# Reading a nanobody interface on a cold-shock domain, one substitution at a time

The target is a cold-shock DNA-binding domain protein from Pseudovibrio, and the binder is a nanobody. Every structure and every outcome below is a computed prediction; nothing here has been measured at the bench.

Target sequence: MNLVQFGTVKSFDHLAGKGWITPDDGSHDIMVKRAAVKKARLGQICEGQTLGFRVSGTASSAIDLWATFSNR
Starting nanobody: QVQLQESGGGLVQPGGSLRLSCAASGTILSLVLVGWYRQAPGKERELVASIEVNGRIHYAESVEGRFTISRDNVKNTLYLQMNSLKPEDTAMYYCRDHLSKSWGQGTQVTVSS

Residues in both chains are counted straight along the sequence shown, not by an antibody numbering scheme. Cold-shock domains are small beta-barrels that typically bind single-stranded nucleic acids. The modelled site combines strand residues of the target (Val4, Phe6, Thr8, Gly48, Thr50, Arg54, Trp66) with loop residues (Asp24, Asp25, Ala67, Thr68, Phe69, Ser70, Arg72). It therefore offers greasy and aromatic surface, hydroxyl groups and a patch of negative charge. In the starting model, the binder's Leu33 and Leu47 lie against target Phe6, its Glu52 hydrogen-bonds to Trp66 and Thr68, and its Arg96 and His98 reach Asp24. This design is the first baseline.

Mutant 1. The substitution is serine in place of Leu33, in CDR1, where the leucine side chain rests against target Phe6. The mutant comes out ahead in the prediction and becomes the baseline. The binder shifts on the target, and Ser33 now pairs backbone to backbone with Thr68 and touches it. Leu31 gains a similar backbone pairing with Ser70, and Arg56 a salt bridge with Asp64, while Glu52 loses its hydrogen bond to Thr68. Perhaps the smaller side chain lets CDR1 sit closer to the target.

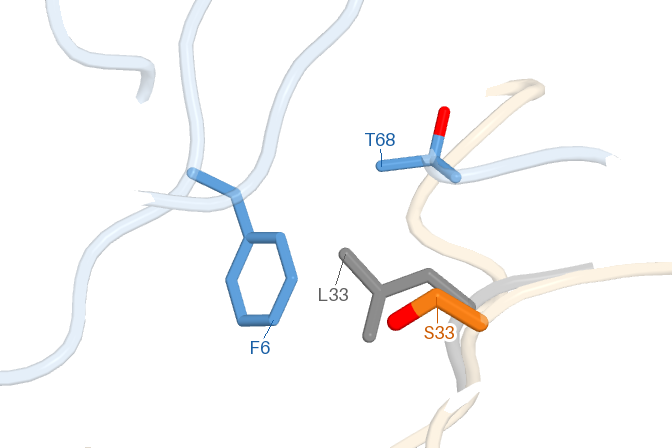
Serine (orange) in place of Leu33 (gray), with target residues Phe6 and Thr68 in blue. Dashes in these pictures mark polar contacts in a single prediction; only those that persist from model to model count as bonds in the text.

Mutant 2. The substitution is alanine in place of Glu52, in CDR2. In the baseline, Glu52 lies against target Phe6 and Trp66 and hydrogen-bonds to Trp66. In the prediction the mutant falls far behind, and the baseline stands. The model no longer settles on a trustworthy arrangement, so there are no new contacts to read. Alanine is too short and nonpolar to replace the hydrogen bond, which probably matters here.

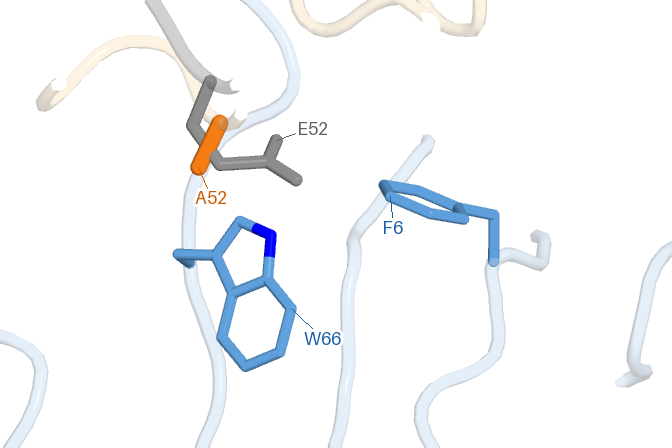
Alanine in place of Glu52, with target residues Phe6 and Trp66.

Mutant 3. The substitution is methionine in place of Leu99, in CDR3, where leucine sits against target Phe69. The prediction puts the mutant level with the baseline, which is kept. Met99 holds the same contact with Phe69, and neighboring His98 additionally touches Thr68. Both side chains are nonpolar and similar in size, which may be why so little changes.

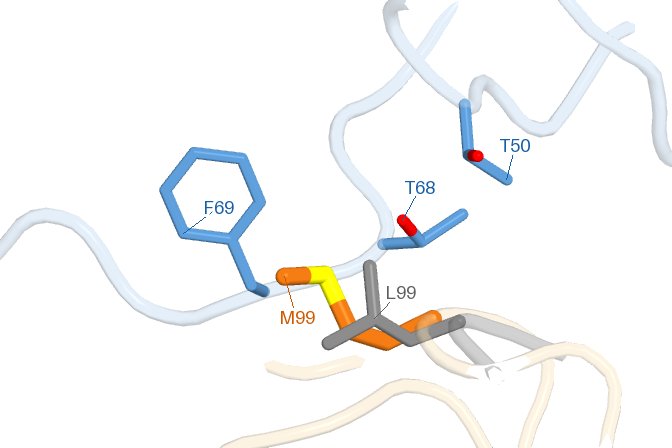
Methionine in place of Leu99, with target residues Thr50, Thr68 and Phe69.

Mutant 4. Two substitutions come together: tyrosine in place of Leu31, in CDR1, and isoleucine in place of Glu52, in CDR2. Leu31 pairs with target Ser70 through the backbone; Glu52 contacts Phe6 and Trp66 and hydrogen-bonds to Trp66. The mutant comes out behind in the prediction, so neither change is carried forward. Tyr31 keeps the backbone pairing, and Ile52 still touches both aromatics but has no hydrogen bond to Trp66. Elsewhere, Arg56 loses its salt bridge with Asp64. Isoleucine's lack of polarity is a likely cost, though the pair does not isolate it.

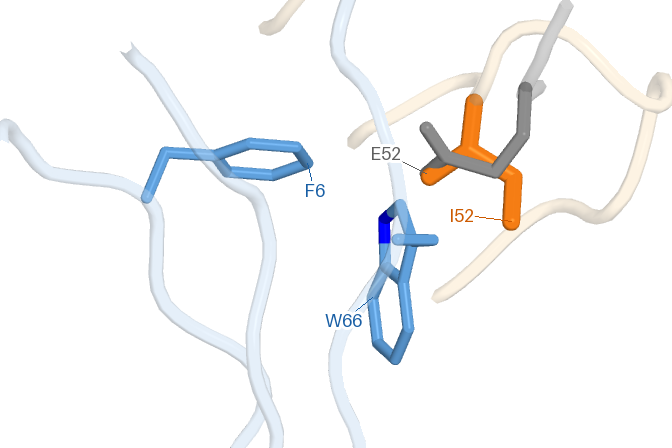
Isoleucine in place of Glu52, with target residues Phe6 and Trp66.

Mutant 5. Two CDR2 substitutions are made: aspartate in place of Ser50 and glutamine in place of Glu52. Ser50 only grazes target Phe6, while Glu52 has the contacts with Phe6 and Trp66 already described. Far behind the baseline is where the prediction places this mutant, and the baseline remains. No reliable arrangement emerges, so the new contacts are unknown. A charged aspartate beside greasy Phe6 is a plausible problem, but the loss cannot be assigned to either substitution.

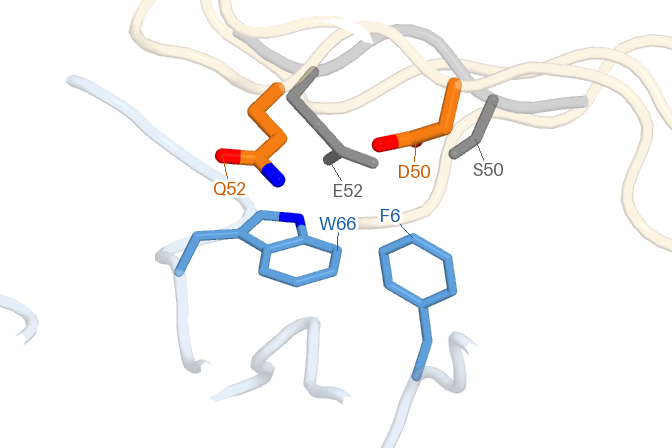
Aspartate in place of Ser50 and glutamine in place of Glu52, with target residues Phe6 and Trp66.

Mutant 6. The substitution is phenylalanine in place of His98, in CDR3. Since the shift in the first mutant, His98 rests against target Phe6. This mutant comes out behind in the prediction, and His98 stays in the baseline. Phe98 touches both Phe6 and Thr68, and its backbone hydrogen-bonds to Thr50. Meanwhile Lys101 loses its hydrogen bond to Thr8, and Arg56 its salt bridge with Asp64. The larger ring may gain local contact at the expense of its neighbors.

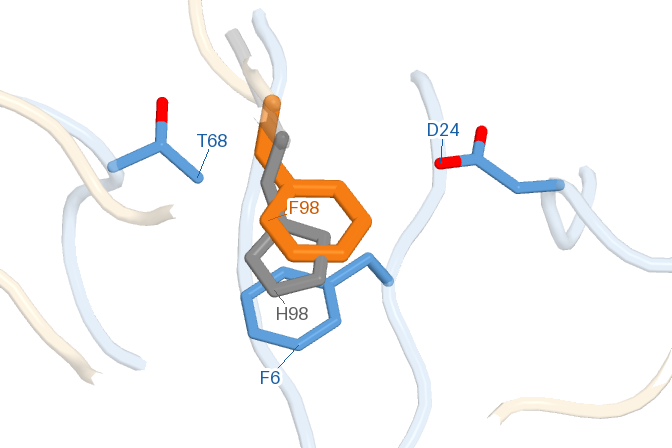
Phenylalanine in place of His98, with target residues Phe6, Asp24 and Thr68.

Mutant 7. Tyrosine in place of Leu31 returns, now joined by glutamine in place of Ser50. Leu31 pairs with target Ser70 through the backbone, and Ser50 lies at the edge of Phe6. The mutant lands far behind in the prediction, and the baseline is unchanged. The model gives no dependable arrangement. Tyr31 was modelled with its backbone pairing intact in mutant 4, so the bulkier, polar glutamine near Phe6 is the likelier suspect, though this pair cannot prove it.

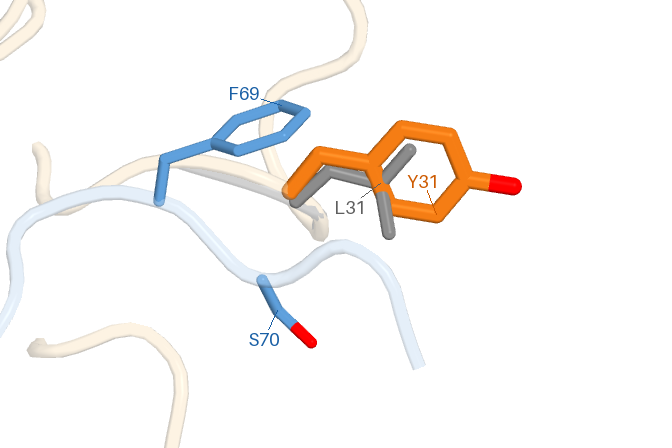
Tyrosine in place of Leu31, laid onto the earlier design's pose, with target residues Phe69 and Ser70.

Mutant 8. The substitution is lysine in place of His98, the CDR3 residue that rests against target Phe6. The prediction has it far behind, and His98 is retained. No trustworthy arrangement is found, so the contacts cannot be compared. A long, positively charged side chain probably suits the greasy surface of Phe6 poorly.

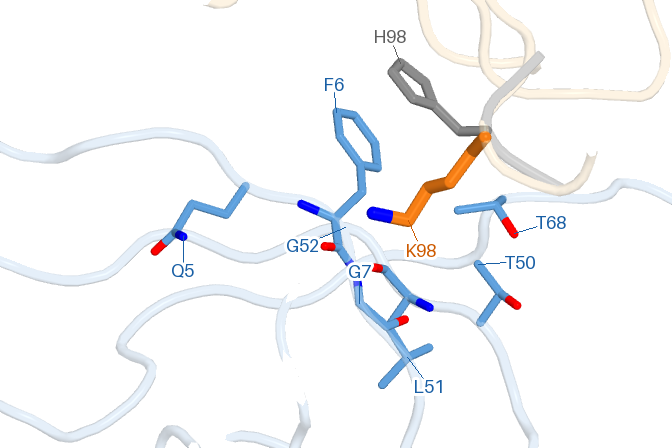
Lysine in place of His98, laid onto the earlier design's pose, with target residues including Phe6, Thr50 and Thr68.

Mutant 9. The substitution is serine in place of Val32, in CDR1, where valine makes only marginal contact with target Thr68 and Phe69. The mutant comes out behind in the prediction, leaving the baseline as it was. Ser32 grazes Thr68 alone, while Val53 in CDR2 gains a contact with Thr68. Serine's smaller size may leave the loop less well filled, but the contacts themselves explain little.

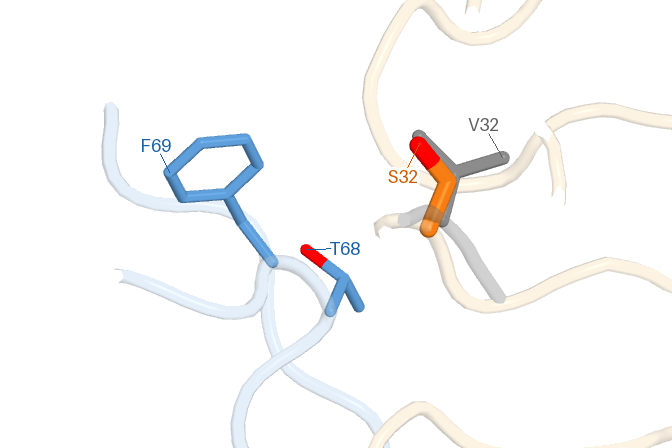
Serine in place of Val32, with target residues Thr68 and Phe69.

Mutant 10. The substitution is arginine in place of Lys101, in CDR3. Lys101 hydrogen-bonds to target Thr8 and forms a salt bridge with Asp24. In the prediction, arginine comes out behind, and Lys101 stays. Arg101 keeps the hydrogen bond to Thr8 but loses Asp24 entirely. The charge is the same in both residues, so arginine's larger, differently shaped end is the probable difficulty.

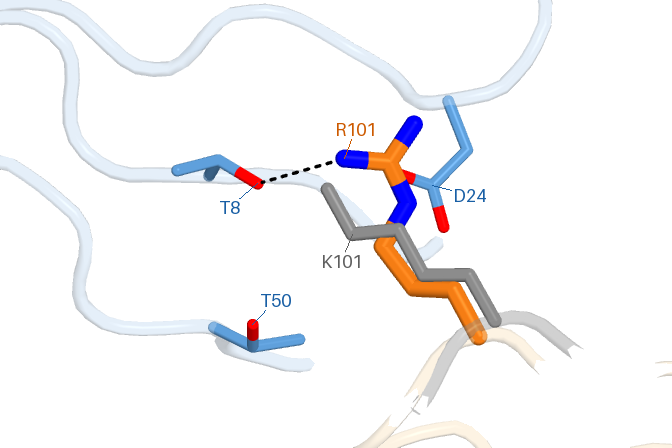
Arginine in place of Lys101, with target residues Thr8, Asp24 and Thr50.

Mutant 11. Two neighboring CDR3 substitutions are made: valine in place of His98 and asparagine in place of Leu99. His98 rests against target Phe6, and Leu99 against Phe69. The mutant comes out ahead in the prediction, and both substitutions enter the baseline. Val98 touches Phe6 and Thr68, while Asn99 hydrogen-bonds to Thr68, to both its side chain and its backbone. Tyr37 also gains a hydrogen bond to Asp24, although Arg56 loses its salt bridge with Asp64. A compact nonpolar residue facing Phe6 and a polar one facing Thr68 both make chemical sense, but their shares cannot be separated.

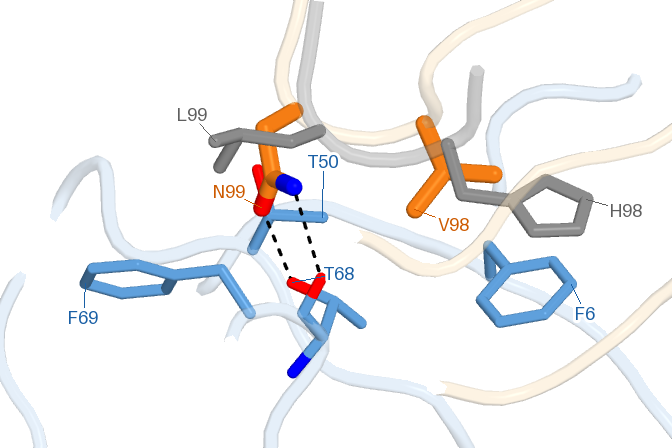
Valine in place of His98 and asparagine in place of Leu99, with target residues Phe6, Thr50, Thr68 and Phe69.

Mutant 12. Two CDR1 substitutions are paired: phenylalanine in place of Leu31 and alanine in place of Ser33. Leu31 pairs with target Ser70 through the backbone and touches it; Ser33 pairs likewise with Thr68 and also contacts Phe6. The prediction shows no real difference, and the baseline is kept. Phe31 keeps its pairing but now leans on Arg72, and Ala33 preserves every contact of Ser33. Serine's hydroxyl makes no modelled hydrogen bond to the target, so another small residue may serve as well.

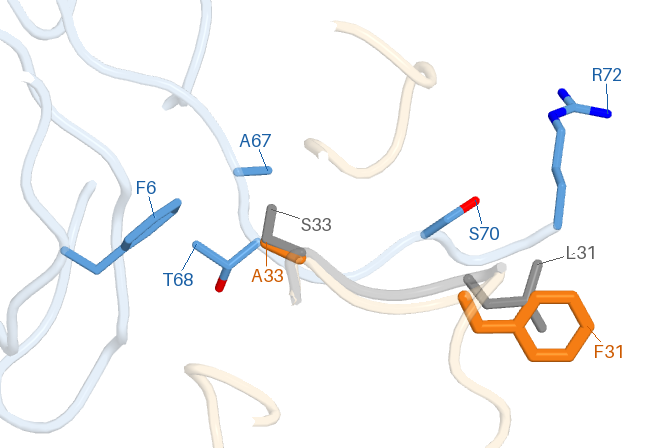
Phenylalanine in place of Leu31 and alanine in place of Ser33, with target residues Phe6, Ala67, Thr68, Ser70 and Arg72.

Mutant 13. The substitution is threonine in place of Val32, the CDR1 residue at the margin of target Thr68 and Phe69. This mutant comes out ahead in the prediction, and Thr32 joins the baseline. It merely grazes Thr68. Around it, Asn99 now touches Phe69 and Lys101 touches Thr8, while Asn99 gives up its hydrogen bond to the Thr68 backbone. These mixed changes do not clearly explain the gain. Threonine does keep valine's approximate size, which serine in mutant 9 does not.

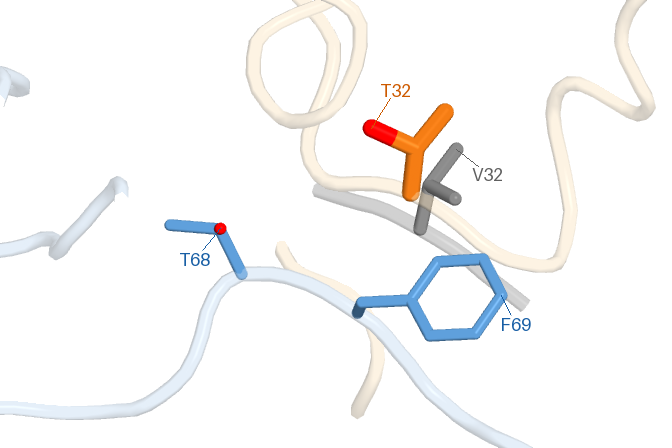
Threonine in place of Val32, with target residues Thr68 and Phe69.

Mutant 14. The substitution is tryptophan in place of His58, in CDR2, where histidine rests against target Val4. The mutant comes out behind in the prediction, and His58 remains. Trp58 reaches Leu3 as well as Val4, and Asn99 regains its hydrogen bond to the Thr68 backbone. However, Lys101 loses its contacts with Thr8 and Thr50 and its hydrogen bond to the Gly48 backbone. The bulky ring's local gain may not cover those losses.

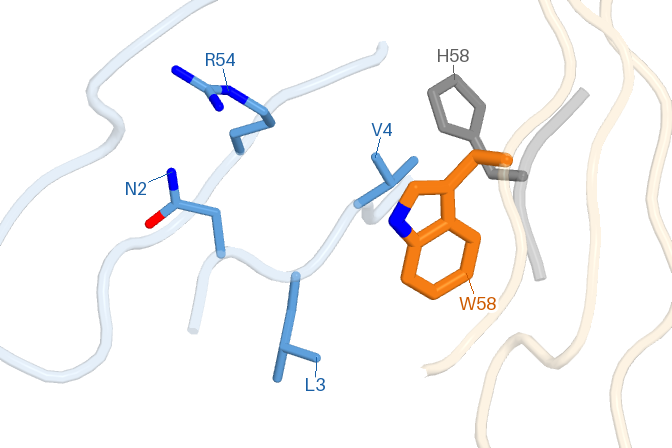
Tryptophan in place of His58, with target residues Asn2, Leu3, Val4 and Arg54.

Mutant 15. The substitution is phenylalanine in place of Asn99, in CDR3. Asn99 hydrogen-bonds to target Thr50 and Thr68 and lies against Phe69. The mutant drops far behind in the prediction, and the baseline holds. No reliable arrangement appears. Phenylalanine cannot replace the side-chain hydrogen bonds; since nonpolar Leu99 was workable in the earlier baseline, its bulk probably counts too.

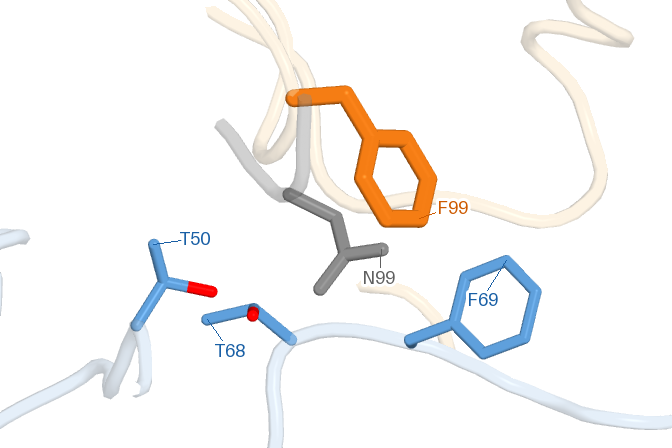
Phenylalanine in place of Asn99, laid onto the earlier design's pose, with target residues Thr50, Thr68 and Phe69.

Mutant 16. The substitution is glycine in place of Leu31, the CDR1 residue whose backbone pairs with target Ser70. It comes out far behind in the prediction, so Leu31 stays. The pairing itself survives, but Lys101 loses its contacts with Thr8, Gly48 and Thr50. Removing the whole side chain evidently matters to the model, though the direct contacts at this position do not show why.

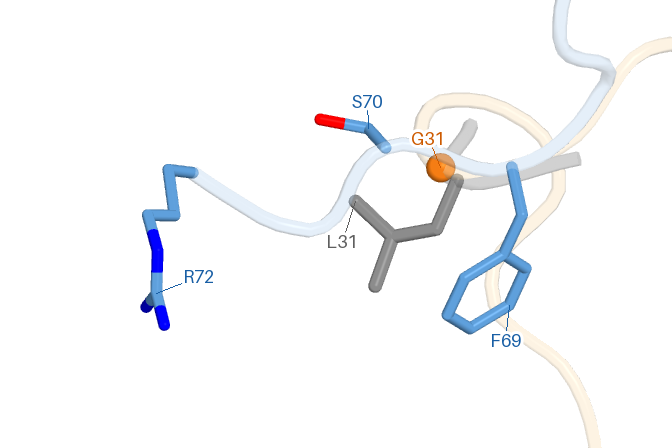
Glycine in place of Leu31, with target residues Phe69, Ser70 and Arg72.

Mutant 17. The substitution is asparagine in place of Arg96, in CDR3, where arginine forms a salt bridge with target Asp24. The prediction places the mutant far behind, and Arg96 is kept. The model finds no dependable arrangement. Asparagine is shorter and uncharged, so losing the charge pairing is the likely reason.

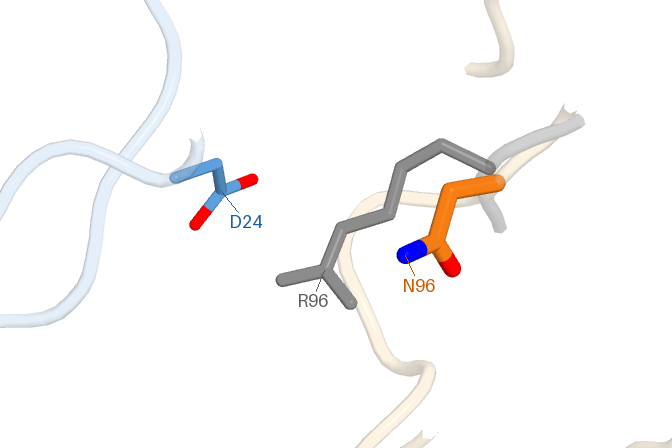
Asparagine in place of Arg96, laid onto the earlier design's pose, with target residue Asp24.

The overall best is the baseline from mutant 13, which carries Ser33, Thr32, Val98 and Asn99. It comes out far ahead of the starting design in the prediction, with moderate confidence in the modelled interface.

Final nanobody: QVQLQESGGGLVQPGGSLRLSCAASGTILSLTSVGWYRQAPGKERELVASIEVNGRIHYAESVEGRFTISRDNVKNTLYLQMNSLKPEDTAMYYCRDVNSKSWGQGTQVTVSS

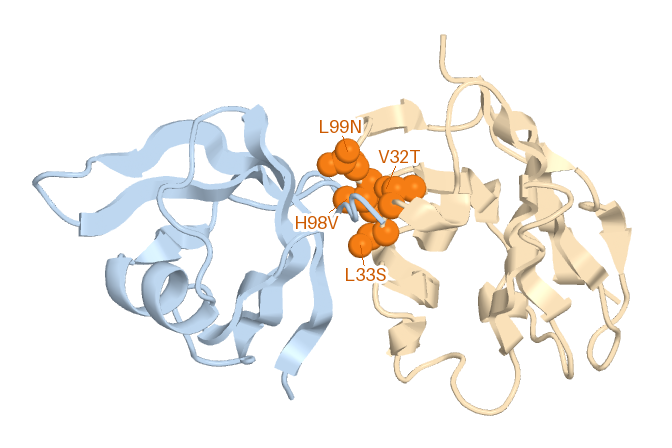
The whole final complex, with the target in pale blue, the binder in pale orange, and the side chains that differ from the start as orange spheres.

What this target wants from a binder, as far as the predictions show, is a polar anchor set among close-fitting, mostly small side chains. At position 52 they favor glutamate, which meets both Phe6 and Trp66 and hydrogen-bonds to Trp66; alanine alone is costly, and isoleucine and glutamine fare badly in pairs. Facing Asp24, they favor a positive charge at position 96. Lysine is preferred to arginine at 101, where it reaches Thr8, Thr50 and the Gly48 backbone in the final model.

In CDR1, a small residue at 33 lets the backbone pair with Thr68. Position 31 needs a side chain, not glycine, and threonine does well at 32, where serine, tried in an earlier baseline, does not. Near Phe6, valine at 98 is favored together with asparagine at 99, which hydrogen-bonds to Thr50 and Thr68; their separate merits remain open. Lysine or phenylalanine at 98, and phenylalanine at 99, are best avoided. Serine at 50 looks worth keeping, since both pairs that replace it fail badly in the model, and histidine at 58 is preferred to tryptophan. The broader lesson is that a larger side chain can add contacts where it sits and still weaken the predicted interface as a whole.